The target was an HTH domain-containing protein from Bacillota.

Target sequence: MISLTKRQMDILKQLLGQADYINVKQLAELYEVSERTIRYDLDFIESFLKEYDVTLIRKPGKGIYVRVK

Starting nanobody, numbered sequentially along the chain: QVQLQESGGGLVMTGGSLRLSCAVSGRTAGILAMAWFRQAPGKEREFVSGMSFLDGTTYSADSVKDRFTISRDKTKNTVYLQMNSLKPEDTAVYYCAAKRLGFVDSPESFNSADYWGQGTQVTVSS

Folding the sequences together gives this model.
């Protein structure tokens, strides 16, 4: 069972609530952490989402979003 | 695709209890929330109780919040509605609903559920 931190869950909820891509830089600014920290958060979120067969997509130059595959 | 199968309905006396079950089968990928709705004869379908699978948060209509509890058995792919202290006003067909992707933050979030069951009758007699 994978548990997410509060920040990680908040990021996931934001991804689920957005129609468009979310930028890593914007997340780092919002949560006042480094982009590297956000990328680590996304790794845990990605692992969590596998349980639900949801894929985290990372598009260079655009950002991130989720989809069912 | 996805099939929702309700069970556990029936006839019960005022003050009694029932537990409804909703079994989810098929391609369940991306289902992140489920809810119960009900519809009494001559009335609009109304939200009863729902759950986000992401954080376990539950939502309930004011009319049932002290009496009905939604829960989940992840290992059986099943959601339950425990109904206590039943009243004649609770008489209705109860529907299970499931929502793929998307953030749920209110009972209204469930109105756009992607999958619906066929319903199970609950009748509460005096």
């Amino acid at each position: 069972m994978i548990s997410l931190t509060k920040r990680q869950m908040d990021i996931l909820k934001q991804l689920l609530g957005q129609a468009d891509y979310i930028n890593v830089k914007q997340l780092a600014e919002l949560y006042e952490v480094s982009e590297r920290t956000i990328r680590y958060d996304l790794d845990f979120i990605e692992s969590f989402l596998k349980e639900y067969d949801v894929t985290l997509i990372r598009k260079p130059g655009k950002g991130i979003y989720v989809r069912v595959k | 695709q996805v099939q929702l199968q309700e069970s556990g309905g029936g006839l019960v006396m005022t003050g009694g209890s029932l537990r409804l079950s909703c079994a989810v089968s098929g391609r369940t990928a991306g289902i992140l929330a489920m809810a119960w709705f009900r519809q009494a004869p001559g009335k609009e379908r109304e939200f009863v109780s729902g759950m986000s699978f992401l954080d376990g948060t539950t939502y309930s209509a004011d009319s049932v919040k002290d009496r009905f509890t939604i829960s989940r058995d992840k290992t059986k792919n099943t959601v339950y509605l425990q109904m206590n202290s039943l009243k004649p006003e609770d008489t209705a067909v109860y529907y299970c609903a499931a929502k793929r992707l998307g953030f749920v933050d209110s009972p209204e979030s469930f109105n756009s559920a992607d999958y619906w069951g066929q319903g199970t009758q609950v009748t509460v007699s005096s």

Every structure and outcome here is a computed prediction of binding, and none comes from an assay.

## Design 1: position 29

The first replacement was A to H at position 29, in the binder's CDR1, where alanine rested against the target's D53. The modelled interaction got weaker. The variant could not be placed reliably on the target, perhaps because a ring needs more room than a methyl group.

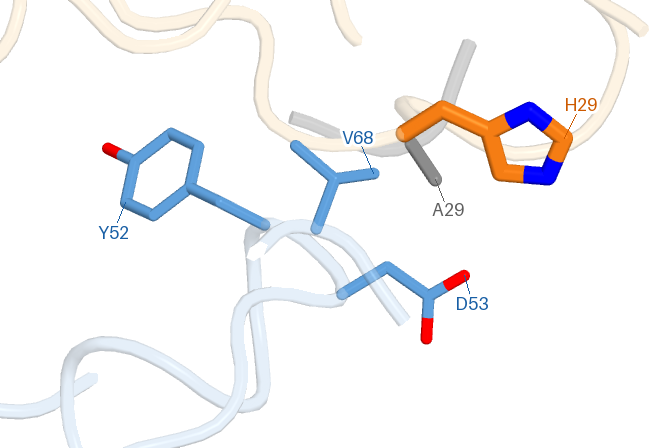
A to H at position 29 near target Y52, D53 and V68, with the old side chain gray, the new one orange and target residues blue. In every panel, a dashed line is a polar contact in that particular model; the text follows the consensus of the predictions, so the two can differ.

## Design 2: position 109

Next came S to Q at position 109, a CDR3 site with no consistent target contact. The modelled interaction was essentially unchanged. Glutamine made no lasting contact either, and the starting design remained the incumbent, the best so far.

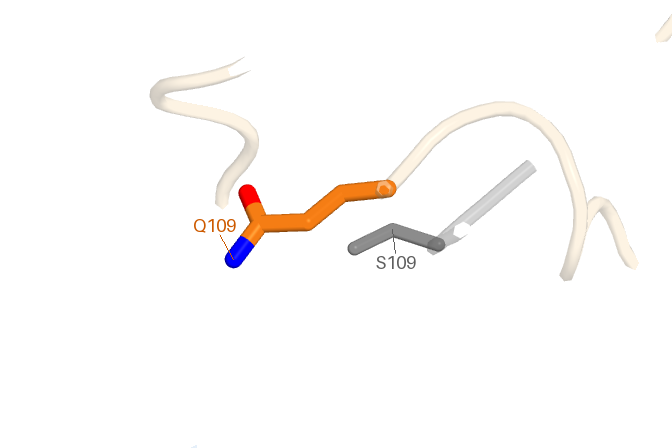
S to Q at position 109, with no target residue close enough to show.

## Design 3: position 100

The binder's R100, in CDR3, lay against the target's V68, and the replacement was R to Y at position 100. This weakened the modelled interaction, and no dependable binding arrangement emerged. A broad, rigid aromatic ring may fit poorly where arginine's flexible chain could adapt.

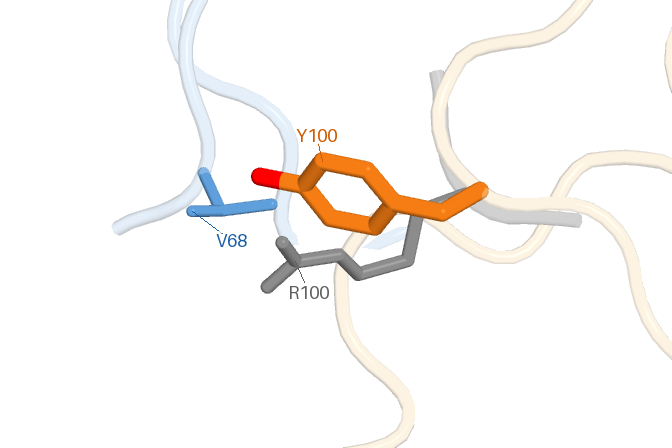
R to Y at position 100, beside target V68.

## Design 4: position 53

In CDR2, F to V at position 53 changed a residue whose backbone hydrogen-bonded to the target's Y52. The modelled interaction held about level, so the incumbent stayed. Valine packed against that tyrosine in place of the hydrogen bond, and the binder's L54 also reached it. The added packing may have offset the lost bond.

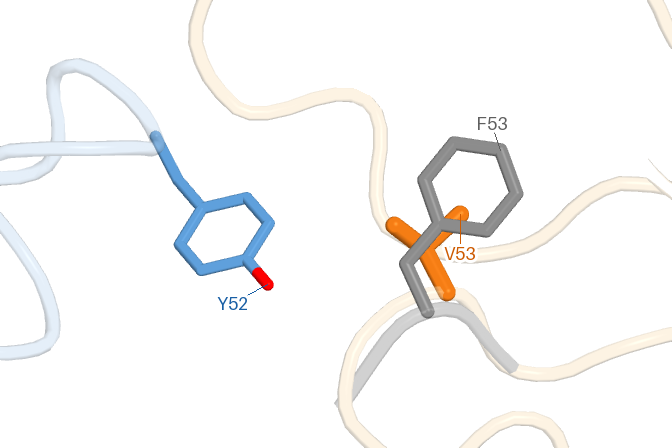
F to V at position 53, beside target Y52.

## Design 5: position 29

The alanine against the target's D53 changed again, with A to I at position 29. The result was a weaker modelled interaction, with an uncertain placement. Isoleucine is nonpolar like alanine, so its branched bulk was the likelier problem.

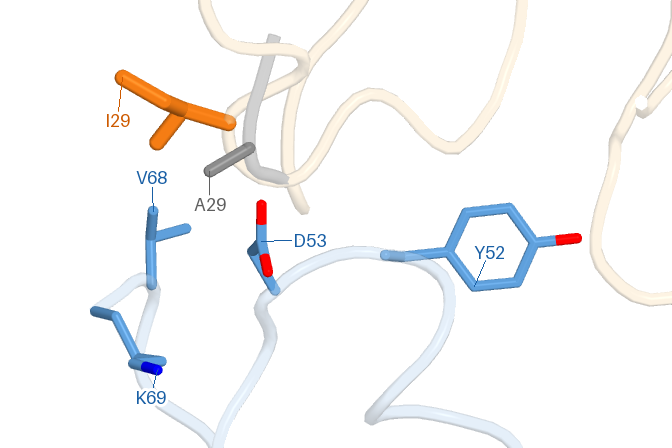
A to I at position 29, near target Y52, D53, V68 and K69.

## Design 6: position 29

A to N at position 29 offered the target's D53 a polar amide in place of alanine's methyl. The modelled interaction weakened, and the complex was poorly defined. Asparagine can donate a hydrogen bond to aspartate, but that apparently did not make up for its size.

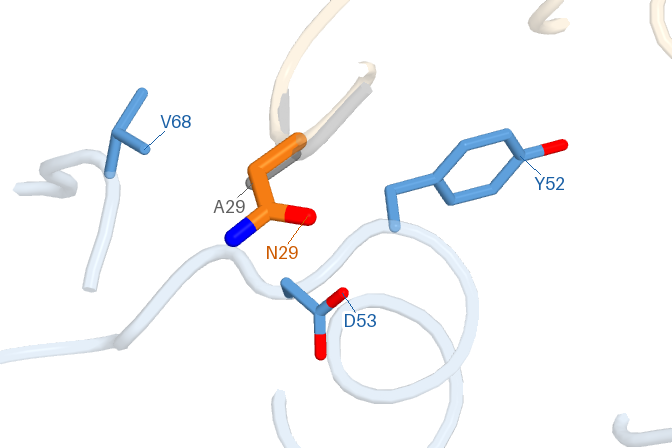
A to N at position 29, near target Y52, D53 and V68.

## Design 7: position 29

With A to E at position 29, an acid replaced the alanine touching the target's D53. Here too the modelled interaction got weaker, with no trustworthy placement. Charge repulsion may have contributed, but four chemically different replacements shared this result, and all were larger than alanine, suggesting limited space.

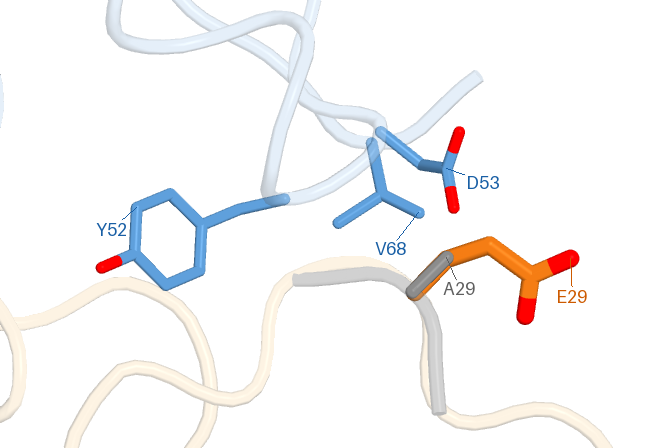
A to E at position 29, near target Y52, D53 and V68.

## Design 8: positions 55 and 103

This design combined D to Y at position 55, in CDR2, with F to S at position 103, in CDR3. The aspartate had formed a salt bridge with the target's K13, and the phenylalanine had packed against target K13 and L16. Together they weakened the modelled interaction and left the binding geometry unresolved. Removing either the charge or the nonpolar ring could have mattered, and the two effects could not be separated.

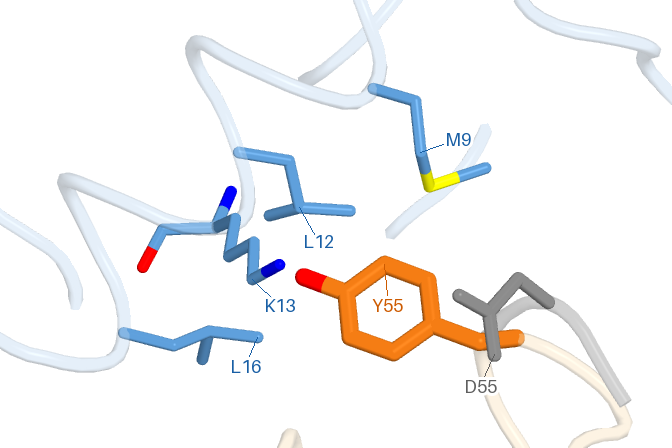
D to Y at position 55, near target M9, L12, K13 and L16.

## Design 9: position 100

R to M at position 100 exchanged the arginine on the target's V68 for an uncharged, flexible chain. The modelled interaction hardly moved, and the incumbent was kept. Methionine touched the same valine, suggesting that the positive charge was dispensable.

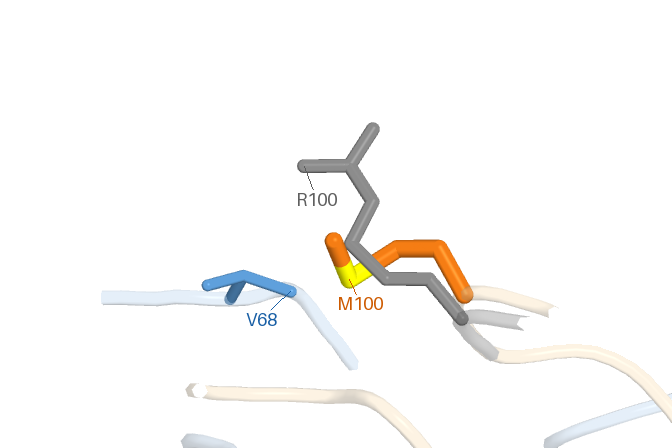
R to M at position 100, beside target V68.

## Design 10: position 32

The binder's L32, in CDR1, sat against the target's L16 and Y52. After L to F at position 32, the modelled interaction was about as strong as the incumbent's, and the change was not kept. The ring retained both partners and added target V54, but binder L54 lost target L12, and binder L101 lost target R67. Gains and losses plausibly cancelled.

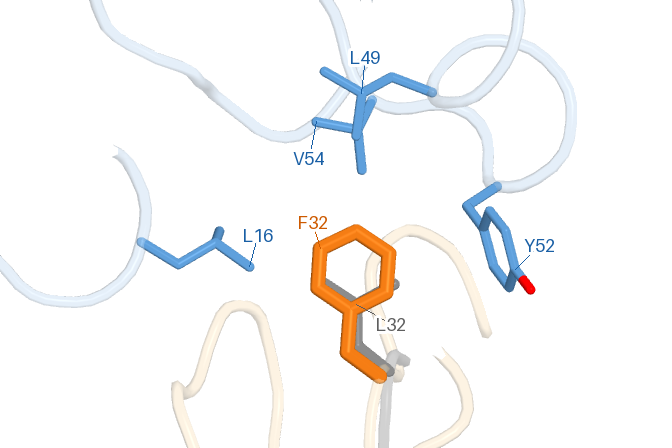
L to F at position 32, among target L16, L49, Y52 and V54.

## Design 11: position 54

L to F at position 54 altered the CDR2 leucine nestled against the target's L12 and F48. A weaker modelled interaction followed, without a convincing fit. Both side chains are hydrophobic, so this helical surface probably suited leucine's shape better.

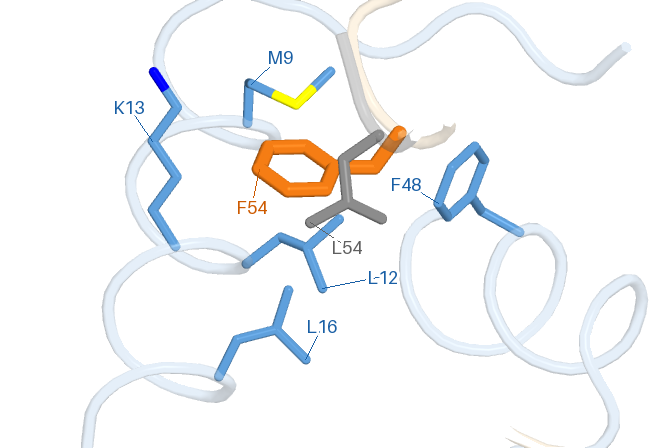
L to F at position 54, near target M9, L12, K13, L16 and F48.

## Design 12: positions 30 and 101

G to Q at position 30, in CDR1, was paired with L to V at position 101, in CDR3. The glycine had made a backbone-to-backbone hydrogen bond with the target's Y52, while the leucine lay on target V54, R67 and V68. The modelled interaction got weaker, and the binder's placement became doubtful. A side chain might disturb glycine's close backbone approach, and valine might fall short of the target's strands, but neither replacement was tested alone.

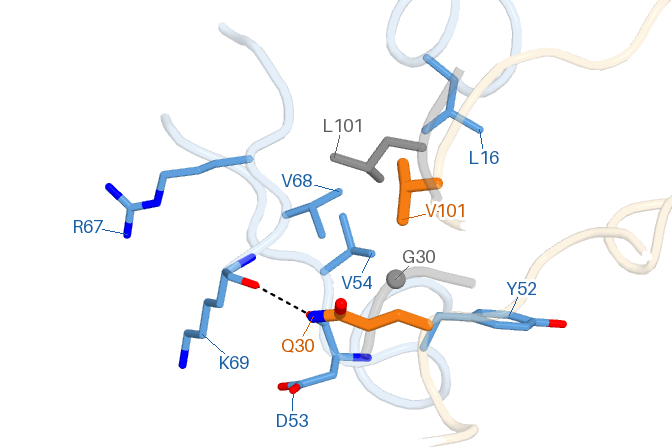
L to V at position 101 and G to Q at position 30, near target L16, Y52, D53, V54, R67 and V68.

## Design 13: position 52

The binder's S52, in CDR2, had no regular contact with the target. With S to N at position 52, the modelled interaction got stronger, and this design became the incumbent.

Asparagine had no steady partner on the target either, but other contacts shifted. Binder L54 traded target L12 for target Y52, and the salt bridge to target K13 passed from binder D55 to binder D105, in CDR3. The effect was probably indirect, perhaps through a change in how the loops sat.

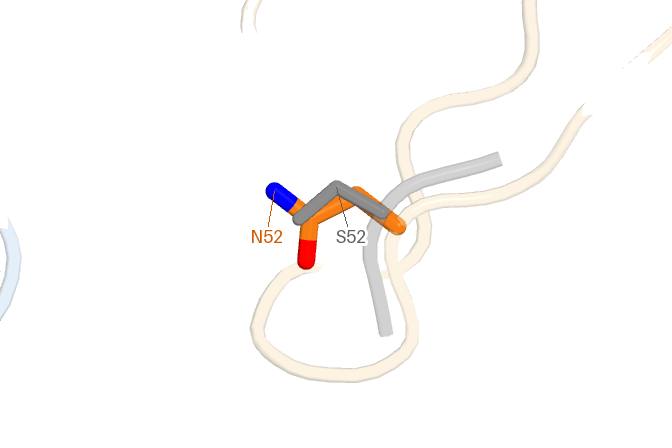
S to N at position 52, with no target residue within drawing range.

## Design 14: positions 30 and 54

On the new incumbent, G to V at position 30 accompanied L to M at position 54. The glycine had supplied the backbone hydrogen bond to target Y52, and the leucine now touched target F48 and Y52. The modelled interaction became much weaker, with no credible arrangement of the complex. Branched valine may have strained the glycine site, or methionine may have filled leucine's place poorly. Either or both could have been responsible.

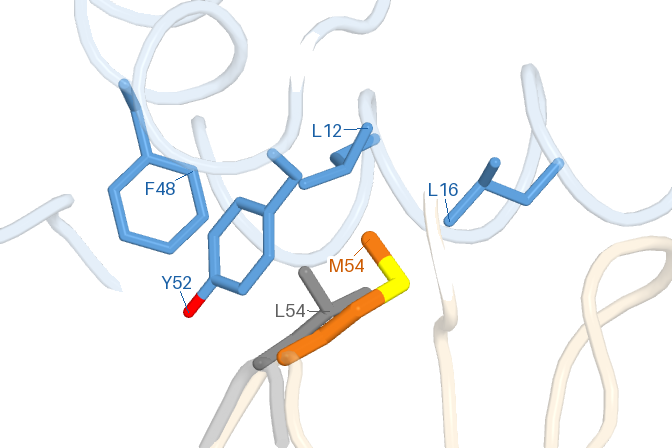
L to M at position 54, with the variant overlaid on the earlier design's pose, near target L12, L16, F48 and Y52.

## Design 15: positions 31 and 103

I to L at position 31, in CDR1, came with F to W at position 103. The isoleucine only grazed target Y52, while the incumbent's phenylalanine covered target M9, K13 and L16. There was little change in the modelled interaction, and neither replacement was retained. Both new residues kept the same partners, suggesting that this helix face could accommodate either aromatic ring.

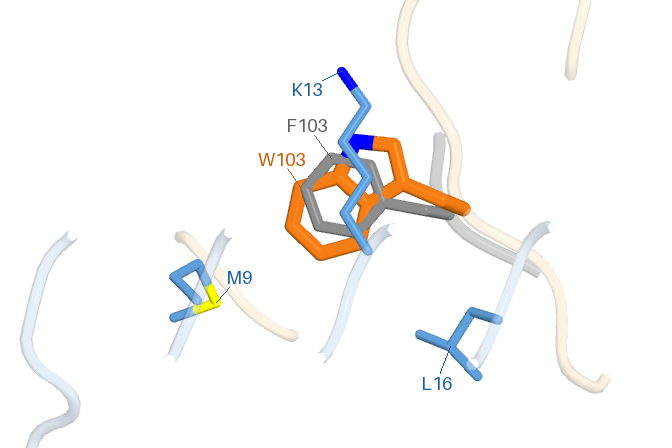
F to W at position 103, against target M9, K13 and L16.

## Design 16: position 109

S to Q at position 109 returned, now in a binder carrying N52, with the serine still lacking a stable target contact. This time the modelled interaction strengthened, making a new incumbent. Glutamine also lacked such a contact, so the interface offered no explanation. The difference from design 2 could reflect the changed background or variability in the prediction.

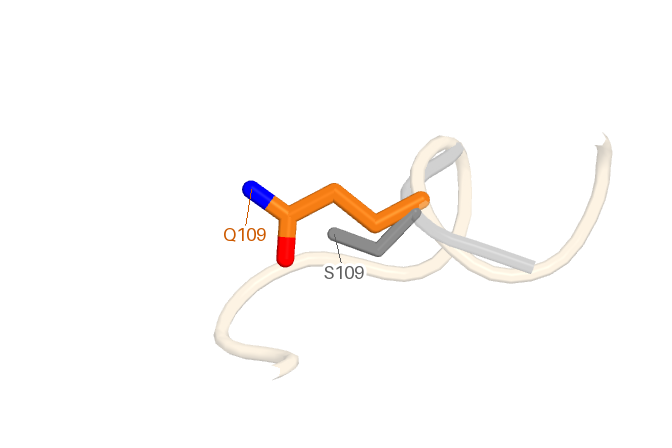
S to Q at position 109, with no target residue near enough to appear.

## Design 17: position 103

F to E at position 103 put an acid in place of the ring lying on target M9, K13 and L16. The modelled interaction weakened sharply, and no reliable complex was predicted. Although glutamate could in principle pair with the lysine, the site probably needed nonpolar cover for the methionine, the leucine and the lysine's hydrocarbon stem. That reading also fitted the designs with tryptophan and serine here.

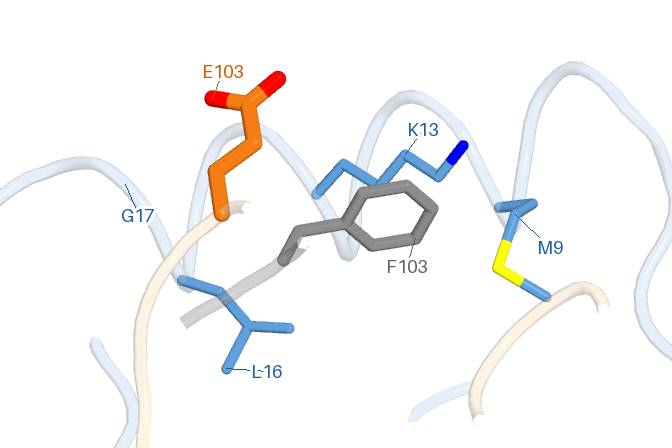
F to E at position 103, near target M9, K13, L16 and G17.

## Design 18: positions 100 and 102

Two CDR3 replacements came together, R to I at position 100 and G to T at position 102. The arginine had leaned on target V68, and the glycine had just brushed target L16. The modelled interaction got stronger, and both were carried forward.

Isoleucine made no persistent target contact, and threonine still only skimmed the leucine. Elsewhere, binder F53 gained packing with target Y52, and binder L101 with target R67. The two branched residues may have steadied the loop around binder L101, though neither could be credited alone.

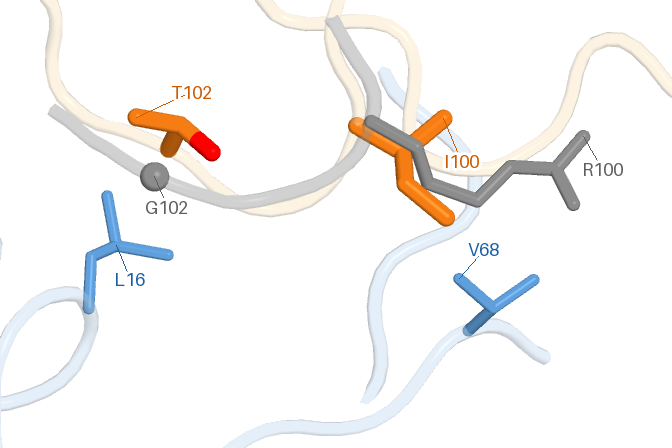
R to I at position 100 and G to T at position 102, near target L16 and V68.

## The resulting design and the target's preferences

Design 18 was the best overall: QVQLQESGGGLVMTGGSLRLSCAVSGRTAGILAMAWFRQAPGKEREFVSGMNFLDGTTYSADSVKDRFTISRDKTKNTVYLQMNSLKPEDTAVYYCAAKILTFVDSPEQFNSADYWGQGTQVTVSS

It carried N52, I100, T102 and Q109. Its modelled interaction was far stronger than the starting design's, and its interface was confidently predicted, although none of those four residues packed firmly against the target.

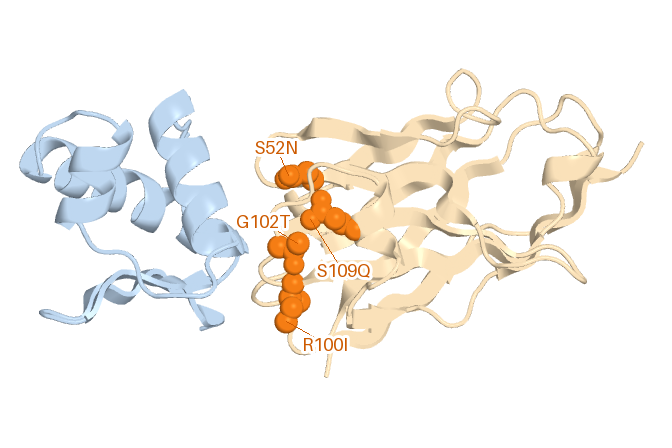
The whole final complex, with the target pale blue, the binder pale orange and side chains differing from the start as orange spheres.

The predictions favored nonpolar cover across the target's helices and adjoining strands. Binder L32 lay on target L16 and Y52, and binder L54 on target L12, F48 and Y52. Binder L101 spanned target L16, V54, R67 and V68, while binder F103 covered target M9, K13 and L16. Leucine was preferred at binder position 54, whereas phenylalanine was tolerated at 32 and tryptophan, in a paired change, at 103.

Near target Y52 and D53, the predictions favored keeping the binder small, with alanine at 29 and probably glycine at 30. Binder G30 and F53 both made backbone hydrogen bonds to target Y52. Two salt bridges completed the interface, binder K74, in the framework, with target E51 and binder D105 with target K13, though neither was tested directly.

The predictions argued against larger residues at binder position 29, phenylalanine at 54, tyrosine at 100 and an acid at 103, and, less certainly, against replacing binder G30 or shortening binder L101. They favored preserving the main contact residues while varying the loop positions around them.